# Side-chain preferences of a minibinder against 8-oxo-dGTP diphosphatase

The target was 8-oxo-dGTP diphosphatase, an enzyme that hydrolyses an oxidised nucleotide before it can enter DNA. Its binding site comprised largely hydrophobic strand residues, an acidic helix face and several surrounding loops.

Target sequence: MKQLKVAAAIIINNGKILCVQRGLNKFDYISEKFEFPGGKIEAGELPSDTVVREIHEELEMNIAVEQDFLTVNHEYPDFKIQMHSFICSTPTRELELSEHISFKWLDVSELWDLDWAAADVPIVDKLIKELDQ

Starting sequence of the 92-residue minibinder: RFENLSPEEREELRETLEELERLFKILIGMLRSPGADPYEYRYLMQYAMSMYPPAMGDEDWIEKAYDSKLAKTEEEVEAMLAAARAALREVQ

Predicted complex (target, then binder):
């Protein structure tokens, strides 16, 4: 089974977390689901560098990586994913979508209001347990 | 490149290639229209890109379908349309 290695950014600005929604996709289990933005780790690239590059490309945002958060291993019906996630900061909430169909800046207490891709669920769970104090 | 397909696999590929032809024609029309809805364009392009690499026999189609890039020029989409039509002629 093919394994994808990806990195995802948990972007926080003034206590709100950026959530982005995928467009229509042939894989129904990720189609139109919410996720943390990111993408495939390229050969020779550190996962922390991946998130900086992908966020600039996808959202026209400049982010700073603050810390490693969680590495998720998830098996979808057609592929496996290993996702390295990072807490990141940004000075503004300004962005431009190029690949996602919508976005939300949410308080941690609001995260379960969204329909998350399955691989992102462990990240949401950890965020709520650690930040919803 | 499609010689080893079962009759059922061949029919499925033909249907996929026909759908890609329809989608790329729509997308080219949208790229030529100043008033086209950029949300609708991104939606349809993402769907087409999820199907395109597998239909063309690309070995890493899962990876490309997962990480579809949506910003395409009219020339790039015209090239993809031409490739889908060529593939459709091969499978018929």
């Amino acid at each position: 089974m093919k394994q994808l290695k990806v990195a995802a950014a948990i972007i926080i600005n003034n206590g709100k977390i950026l959530c982005v929604q995928r467009g229509l996709n042939k894989f129904d289990y990720i189609s139109e689901k919410f996720e943390f933005p990111g993408g495939k780790i390229e050969a020779g690239e550190l996962p922390s560098d991946t998130v900086v590059r992908e966020i600039h490309e996808e959202l026209e945002m400049n982010i700073a990586v603050e810390q490693d958060f969680l590495t998720v291993n998830h098996e979808y019906p057609d592929f496996k994913i290993q996702m390295h996630s990072f807490i990141c900061s940004t000075p503004t909430r300004e962005l431009e979508l190029s690949e996602h169909i919508s976005f939300k800046w949410l308080d941690v207490s609001e995260l379960w209001d969204l329909d998350w891709a399955a691989a992102d669920v462990p990240i949401v769970d950890k965020l709520i347990k650690e930040l919803d104090q | 490149r499609f010689e080893n397909l079962s009759p059922e696999e061949r029919e499925e590929l033909r249907e996929t290639l026909e759908e890609l032809e329809r989608l790329f024609k729509i997308l080219i029309g949208m790229l030529r229209s100043p008033g086209a809805d950029p949300y609708e364009y991104r939606y349809l392009m993402q769907y087409a890109m999820s199907m395109y690499p597998p239909a063309m026999g690309d070995e890493d189609w899962i990876e490309k379908a997962y990480d579809s890039k949506l910003a395409k020029t009219e020339e790039e989409v015209e090239a993809m349309l031409a490739a889908a039509r060529a593939a459709l002629r091969e499978v018929q």

Nothing was measured experimentally, and all structures and binding outcomes were computed. Each design added one binder mutation to the running best, initially the starting sequence.

## 1. Binder position 62

The mutation I to H at position 62 replaced a helix 3 residue lying against target K2 and F79. Predicted binding was reduced. The binder could not be placed reliably, perhaps because polar histidine suited F79 less well.

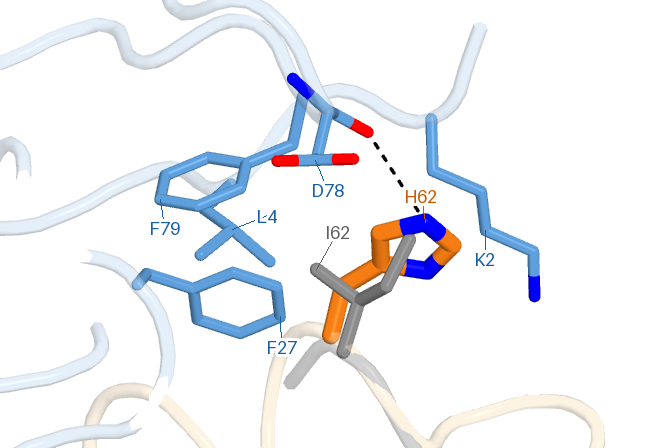
I to H at position 62, with the old side chain gray, the new one orange, and target residues including K2 and F79 blue. Dashes in these pictures mark polar contacts in a single prediction; only those that persist from model to model count as bonds in the text.

## 2. Binder position 69

Loop residue K69 of the binder formed salt bridges with target E54 and E57. With K to I at position 69, computed binding went down. No dependable pose emerged, but this acidic patch probably favored a positive partner.

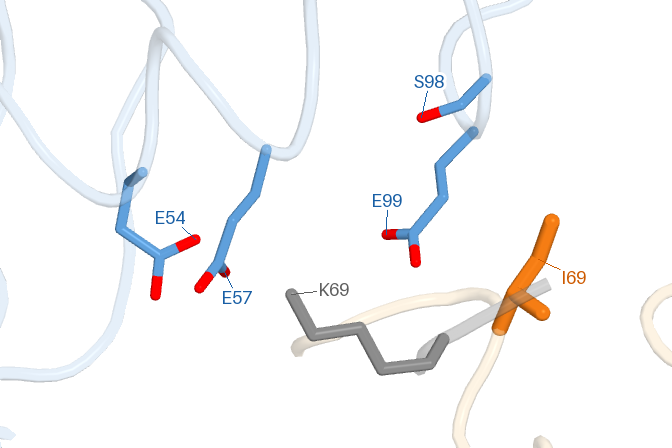
K to I at position 69, with target E54, E57, S98 and E99.

## 3. Binder position 66

In helix 3, binder Y66 contacted target L4, V6, I30, F79 and I81, and its backbone hydrogen-bonded to R22. After Y to D at position 66, predicted binding was greatly reduced. The pose became uncertain, plausibly because a short, charged side chain could not fill this hydrophobic pocket.

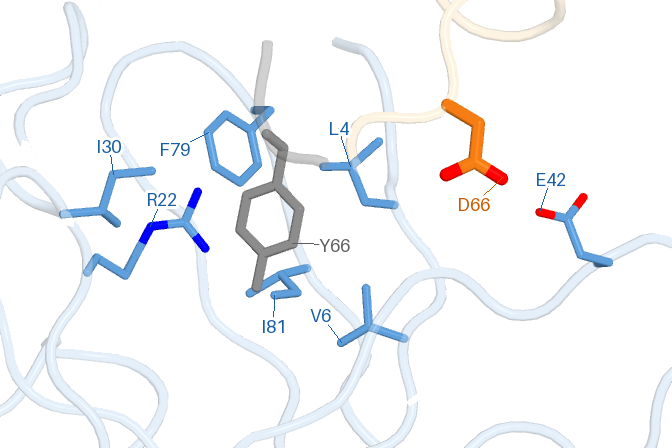
Y to D at position 66, overlaid on the earlier pose, with target L4, V6, I30, F79 and I81.

## 4. Binder position 66

Y to M at position 66 replaced the same pocket-filling ring. Computed binding went down, though less than with aspartate. Placement was again unreliable; methionine presumably supplied hydrophobicity without the ring's breadth and rigidity.

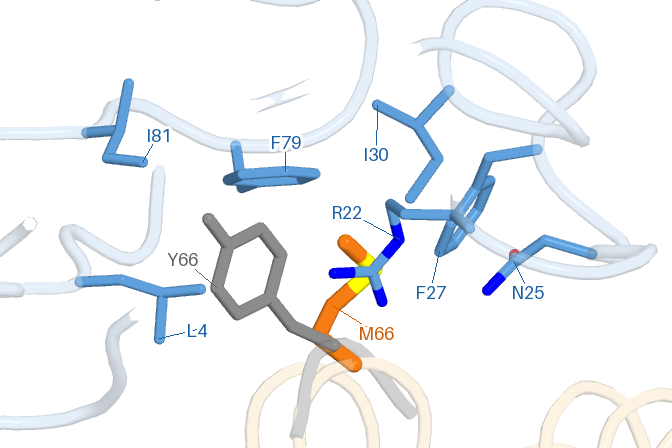
Y to M at position 66, with target L4, I30, F79 and I81.

## 5. Binder position 70

L to R at position 70 altered a loop residue resting against target E99. Predicted binding was reduced. Arginine might have been expected to suit that acidic neighbour, and without a trustworthy pose the loss remained unexplained.

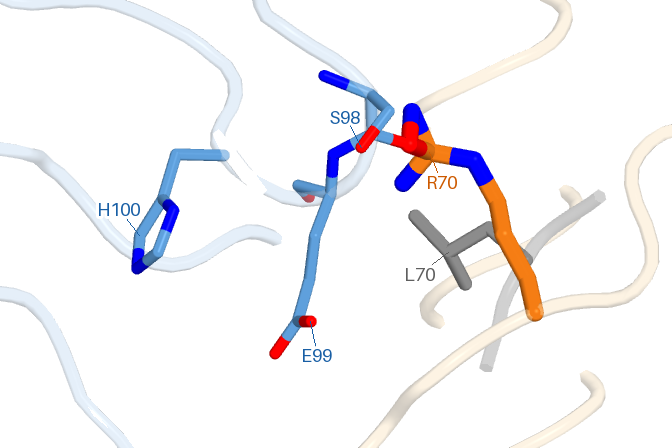
L to R at position 70, with target S98, E99 and H100.

## 6. Binder position 54

In helix 2, binder P54 made no consistent target contact. With P to Y at position 54, predicted binding was greatly improved, and this design became the running best.

The tyrosine lay against target K26, which also gained a contact with binder M51 and a salt bridge with binder E12. Binder Q46 added a hydrogen bond to the backbone of target E99. Reaching K26 may have helped, as may removing a proline, which interrupts helical hydrogen bonding.

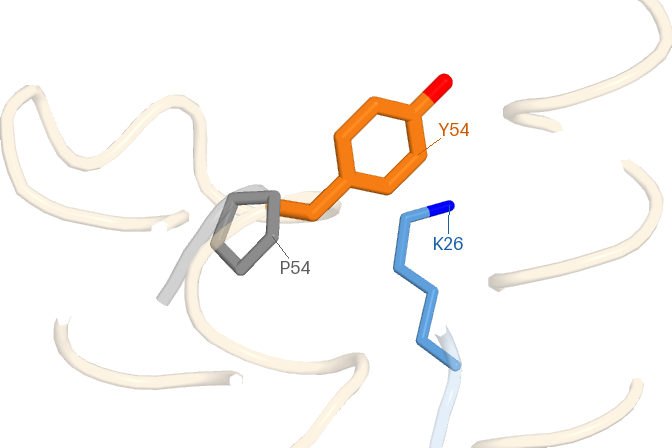
P to Y at position 54, with target K26.

## 7. Binder position 66

Y to Q at position 66 replaced the tyrosine touching target R22 and the hydrophobic pocket. Computed binding went down sharply, and the binder's position became unclear. Glutamine is neutral, so the substitutions here together suggested that losing the ring was costly and that polarity, even without charge, added to the cost.

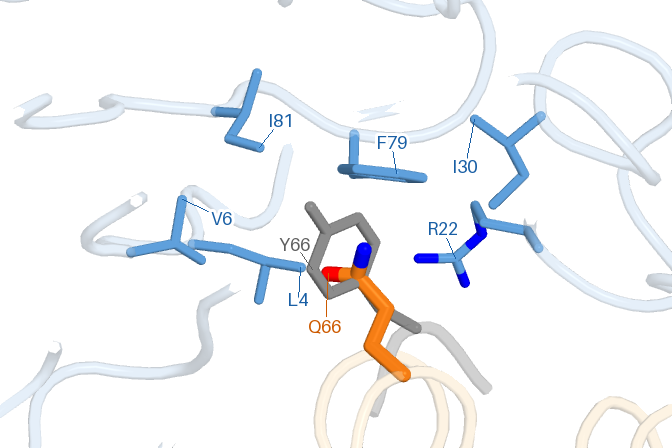
Y to Q at position 66, with target L4, V6, R22, I30, F79 and I81.

## 8. Binder position 51

The mutation M to L at position 51 changed a helix 2 residue touching target K26. Predicted binding was improved, and the mutation was carried forward. Leucine kept the same partner, so the contacts did not explain the gain; its less flexible side chain may have settled more readily against the lysine's hydrocarbon stem.

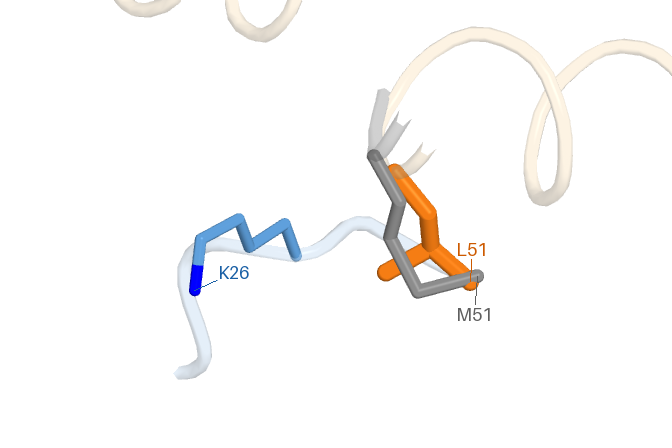
M to L at position 51, with target K26.

## 9. Binder position 12

E to D at position 12 shortened the helix 1 residue that formed a salt bridge with target K26. Predicted binding was essentially unchanged, and the running best kept glutamate. Aspartate only grazed K26, while binder Q46 gained a hydrogen bond to the backbone of target G23. The bridge therefore seemed dispensable.

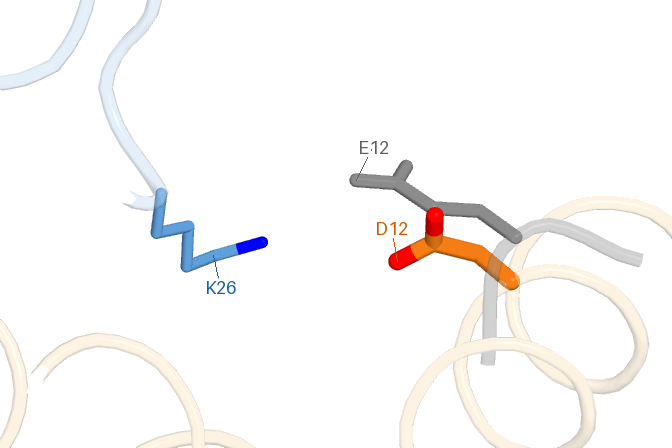
E to D at position 12, with target K26.

## 10. Binder position 65

Binder A65, in helix 3, touched target F27 and hydrogen-bonded through its backbone to target N25. Following A to H at position 65, computed binding went down steeply. No reliable complex was obtained, possibly because the ring crowded a space suited to a methyl group.

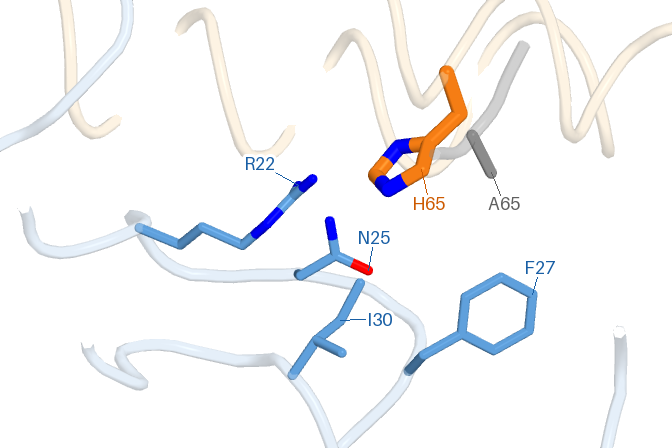
A to H at position 65, with target R22, N25, F27 and I30.

## 11. Binder position 54

Y to Q at position 54 exchanged the ring lying against target K26 for an amide. Computed binding stayed about level, and tyrosine was retained. Glutamine hydrogen-bonded to K26 and, among other shifts, binder E12 lost its salt bridge. An aromatic ring was apparently unnecessary, since either residue reached K26 and avoided proline's backbone constraint.

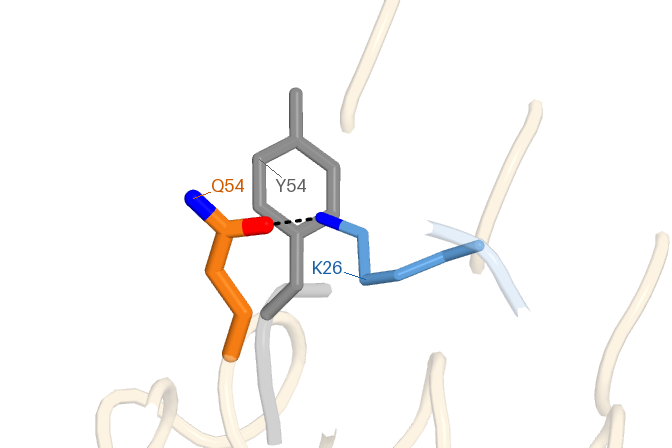
Y to Q at position 54, with target K26.

## 12. Binder position 47

In helix 2, binder Y47 rested against target L24 and N25. Y to K at position 47 reduced predicted binding. Lysine still touched L24 and added a backbone hydrogen bond to it, but no longer contacted N25. That loss, or a positive charge near target K26, may have outweighed contacts gained elsewhere.

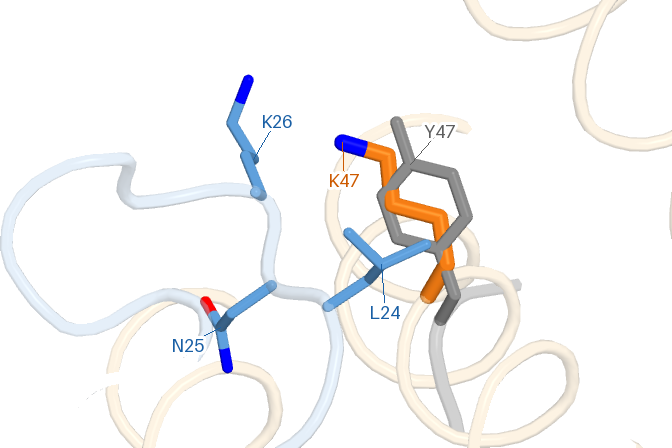
Y to K at position 47, with target L24, N25 and K26.

## 13. Binder position 50

S to Q at position 50 enlarged a helix 2 residue that touched target N25 and hydrogen-bonded to the backbone of target K26. Predicted binding was greatly reduced. Glutamine hydrogen-bonded to N25 instead, while binder E12 lost its salt bridge and binder Y47 its N25 contact. The longer side chain probably disturbed the close fit along this target loop.

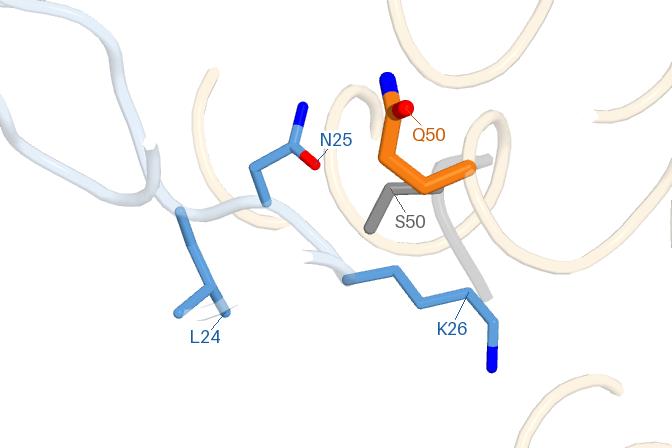
S to Q at position 50, with target L24, N25 and K26.

## 14. Binder position 42

Binder R42, in helix 2, contacted target S98. R to T at position 42 left predicted binding about the same, and arginine stayed. Threonine scarcely reached S98, suggesting that this contact contributed little.

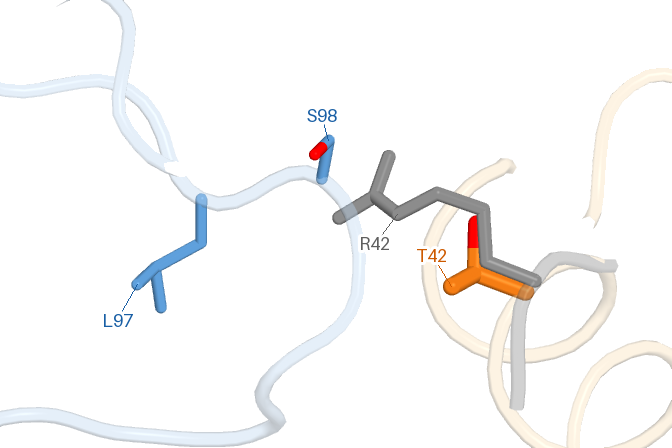
R to T at position 42, with target L97 and S98.

## 15. Binder position 43

Y to R at position 43 replaced a helix 2 ring lying against target L24 and I101. Computed binding went up, making this design the running best.

Arginine gave up I101 but kept L24, added a backbone hydrogen bond to it, and formed a salt bridge with target E32. Binder Q46, Y47 and S50 gained contacts along the target loop, and binder D67 no longer sat near the like charges of target E54 and E99. Charge pairing with E32 was a likely contributor, alongside these shifts.

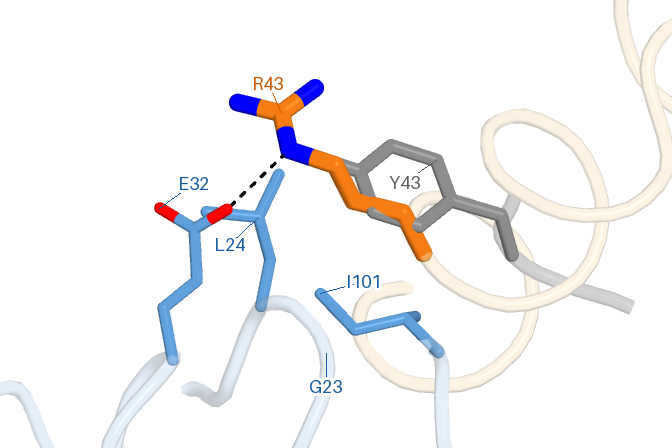
Y to R at position 43, with target G23, L24, E32 and I101.

## 16. Binder position 47

Binder Y47 now touched target L24 and N25 and shared a backbone hydrogen bond with L24. With Y to L at position 47, predicted binding was effectively unchanged, so tyrosine remained. Leucine preserved these contacts. Taken with the lysine result, this suggested a preference for uncharged bulk, whether aromatic or not.

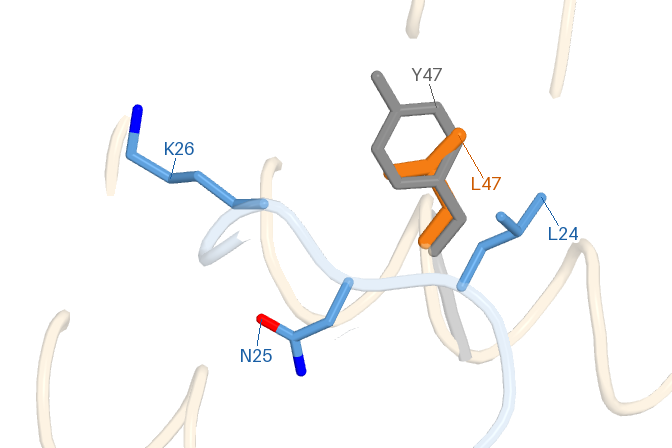
Y to L at position 47, with target L24, N25 and K26.

## The best design and what the predictions favored

Design 15 was the best overall, combining P to Y at position 54, M to L at position 51 and Y to R at position 43. Its interface was modelled with confidence, and its predicted binding was greatly improved over the start.

Best sequence: RFENLSPEEREELRETLEELERLFKILIGMLRSPGADPYEYRRLMQYAMSLYPYAMGDEDWIEKAYDSKLAKTEEEVEAMLAAARAALREVQ

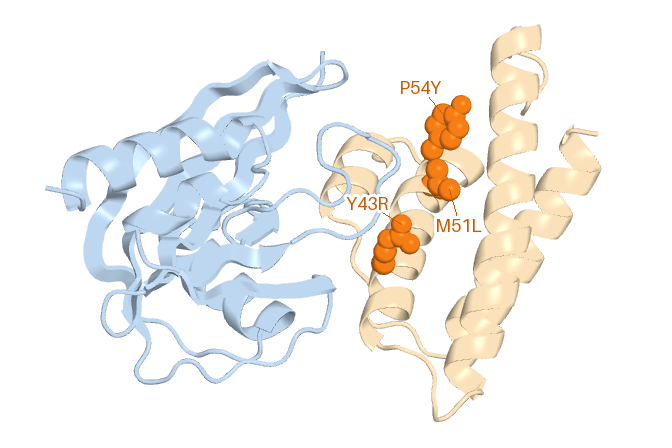
The whole final complex, with the target pale blue, the binder pale orange and side chains differing from the start as orange spheres.

In and just beyond binder helix 3, the predictions favored tyrosine at 66 for the hydrophobic pocket, small alanine at 65, hydrophobic residues at 62 and 70, and a positive charge at 69 facing the target's acidic helix.

Along helix 2, which followed the target loop from G23 to K26, they favored arginine at 43 opposite target E32, uncharged bulk at 47, compact serine at 50, leucine at 51, and tyrosine or glutamine at 54. Binder positions 12 and 42 tolerated shorter side chains. The choices to avoid were proline at 54, added bulk at 50 or 65, positive charge at 47 or 70, and loss of the ring at 66, especially to a polar residue.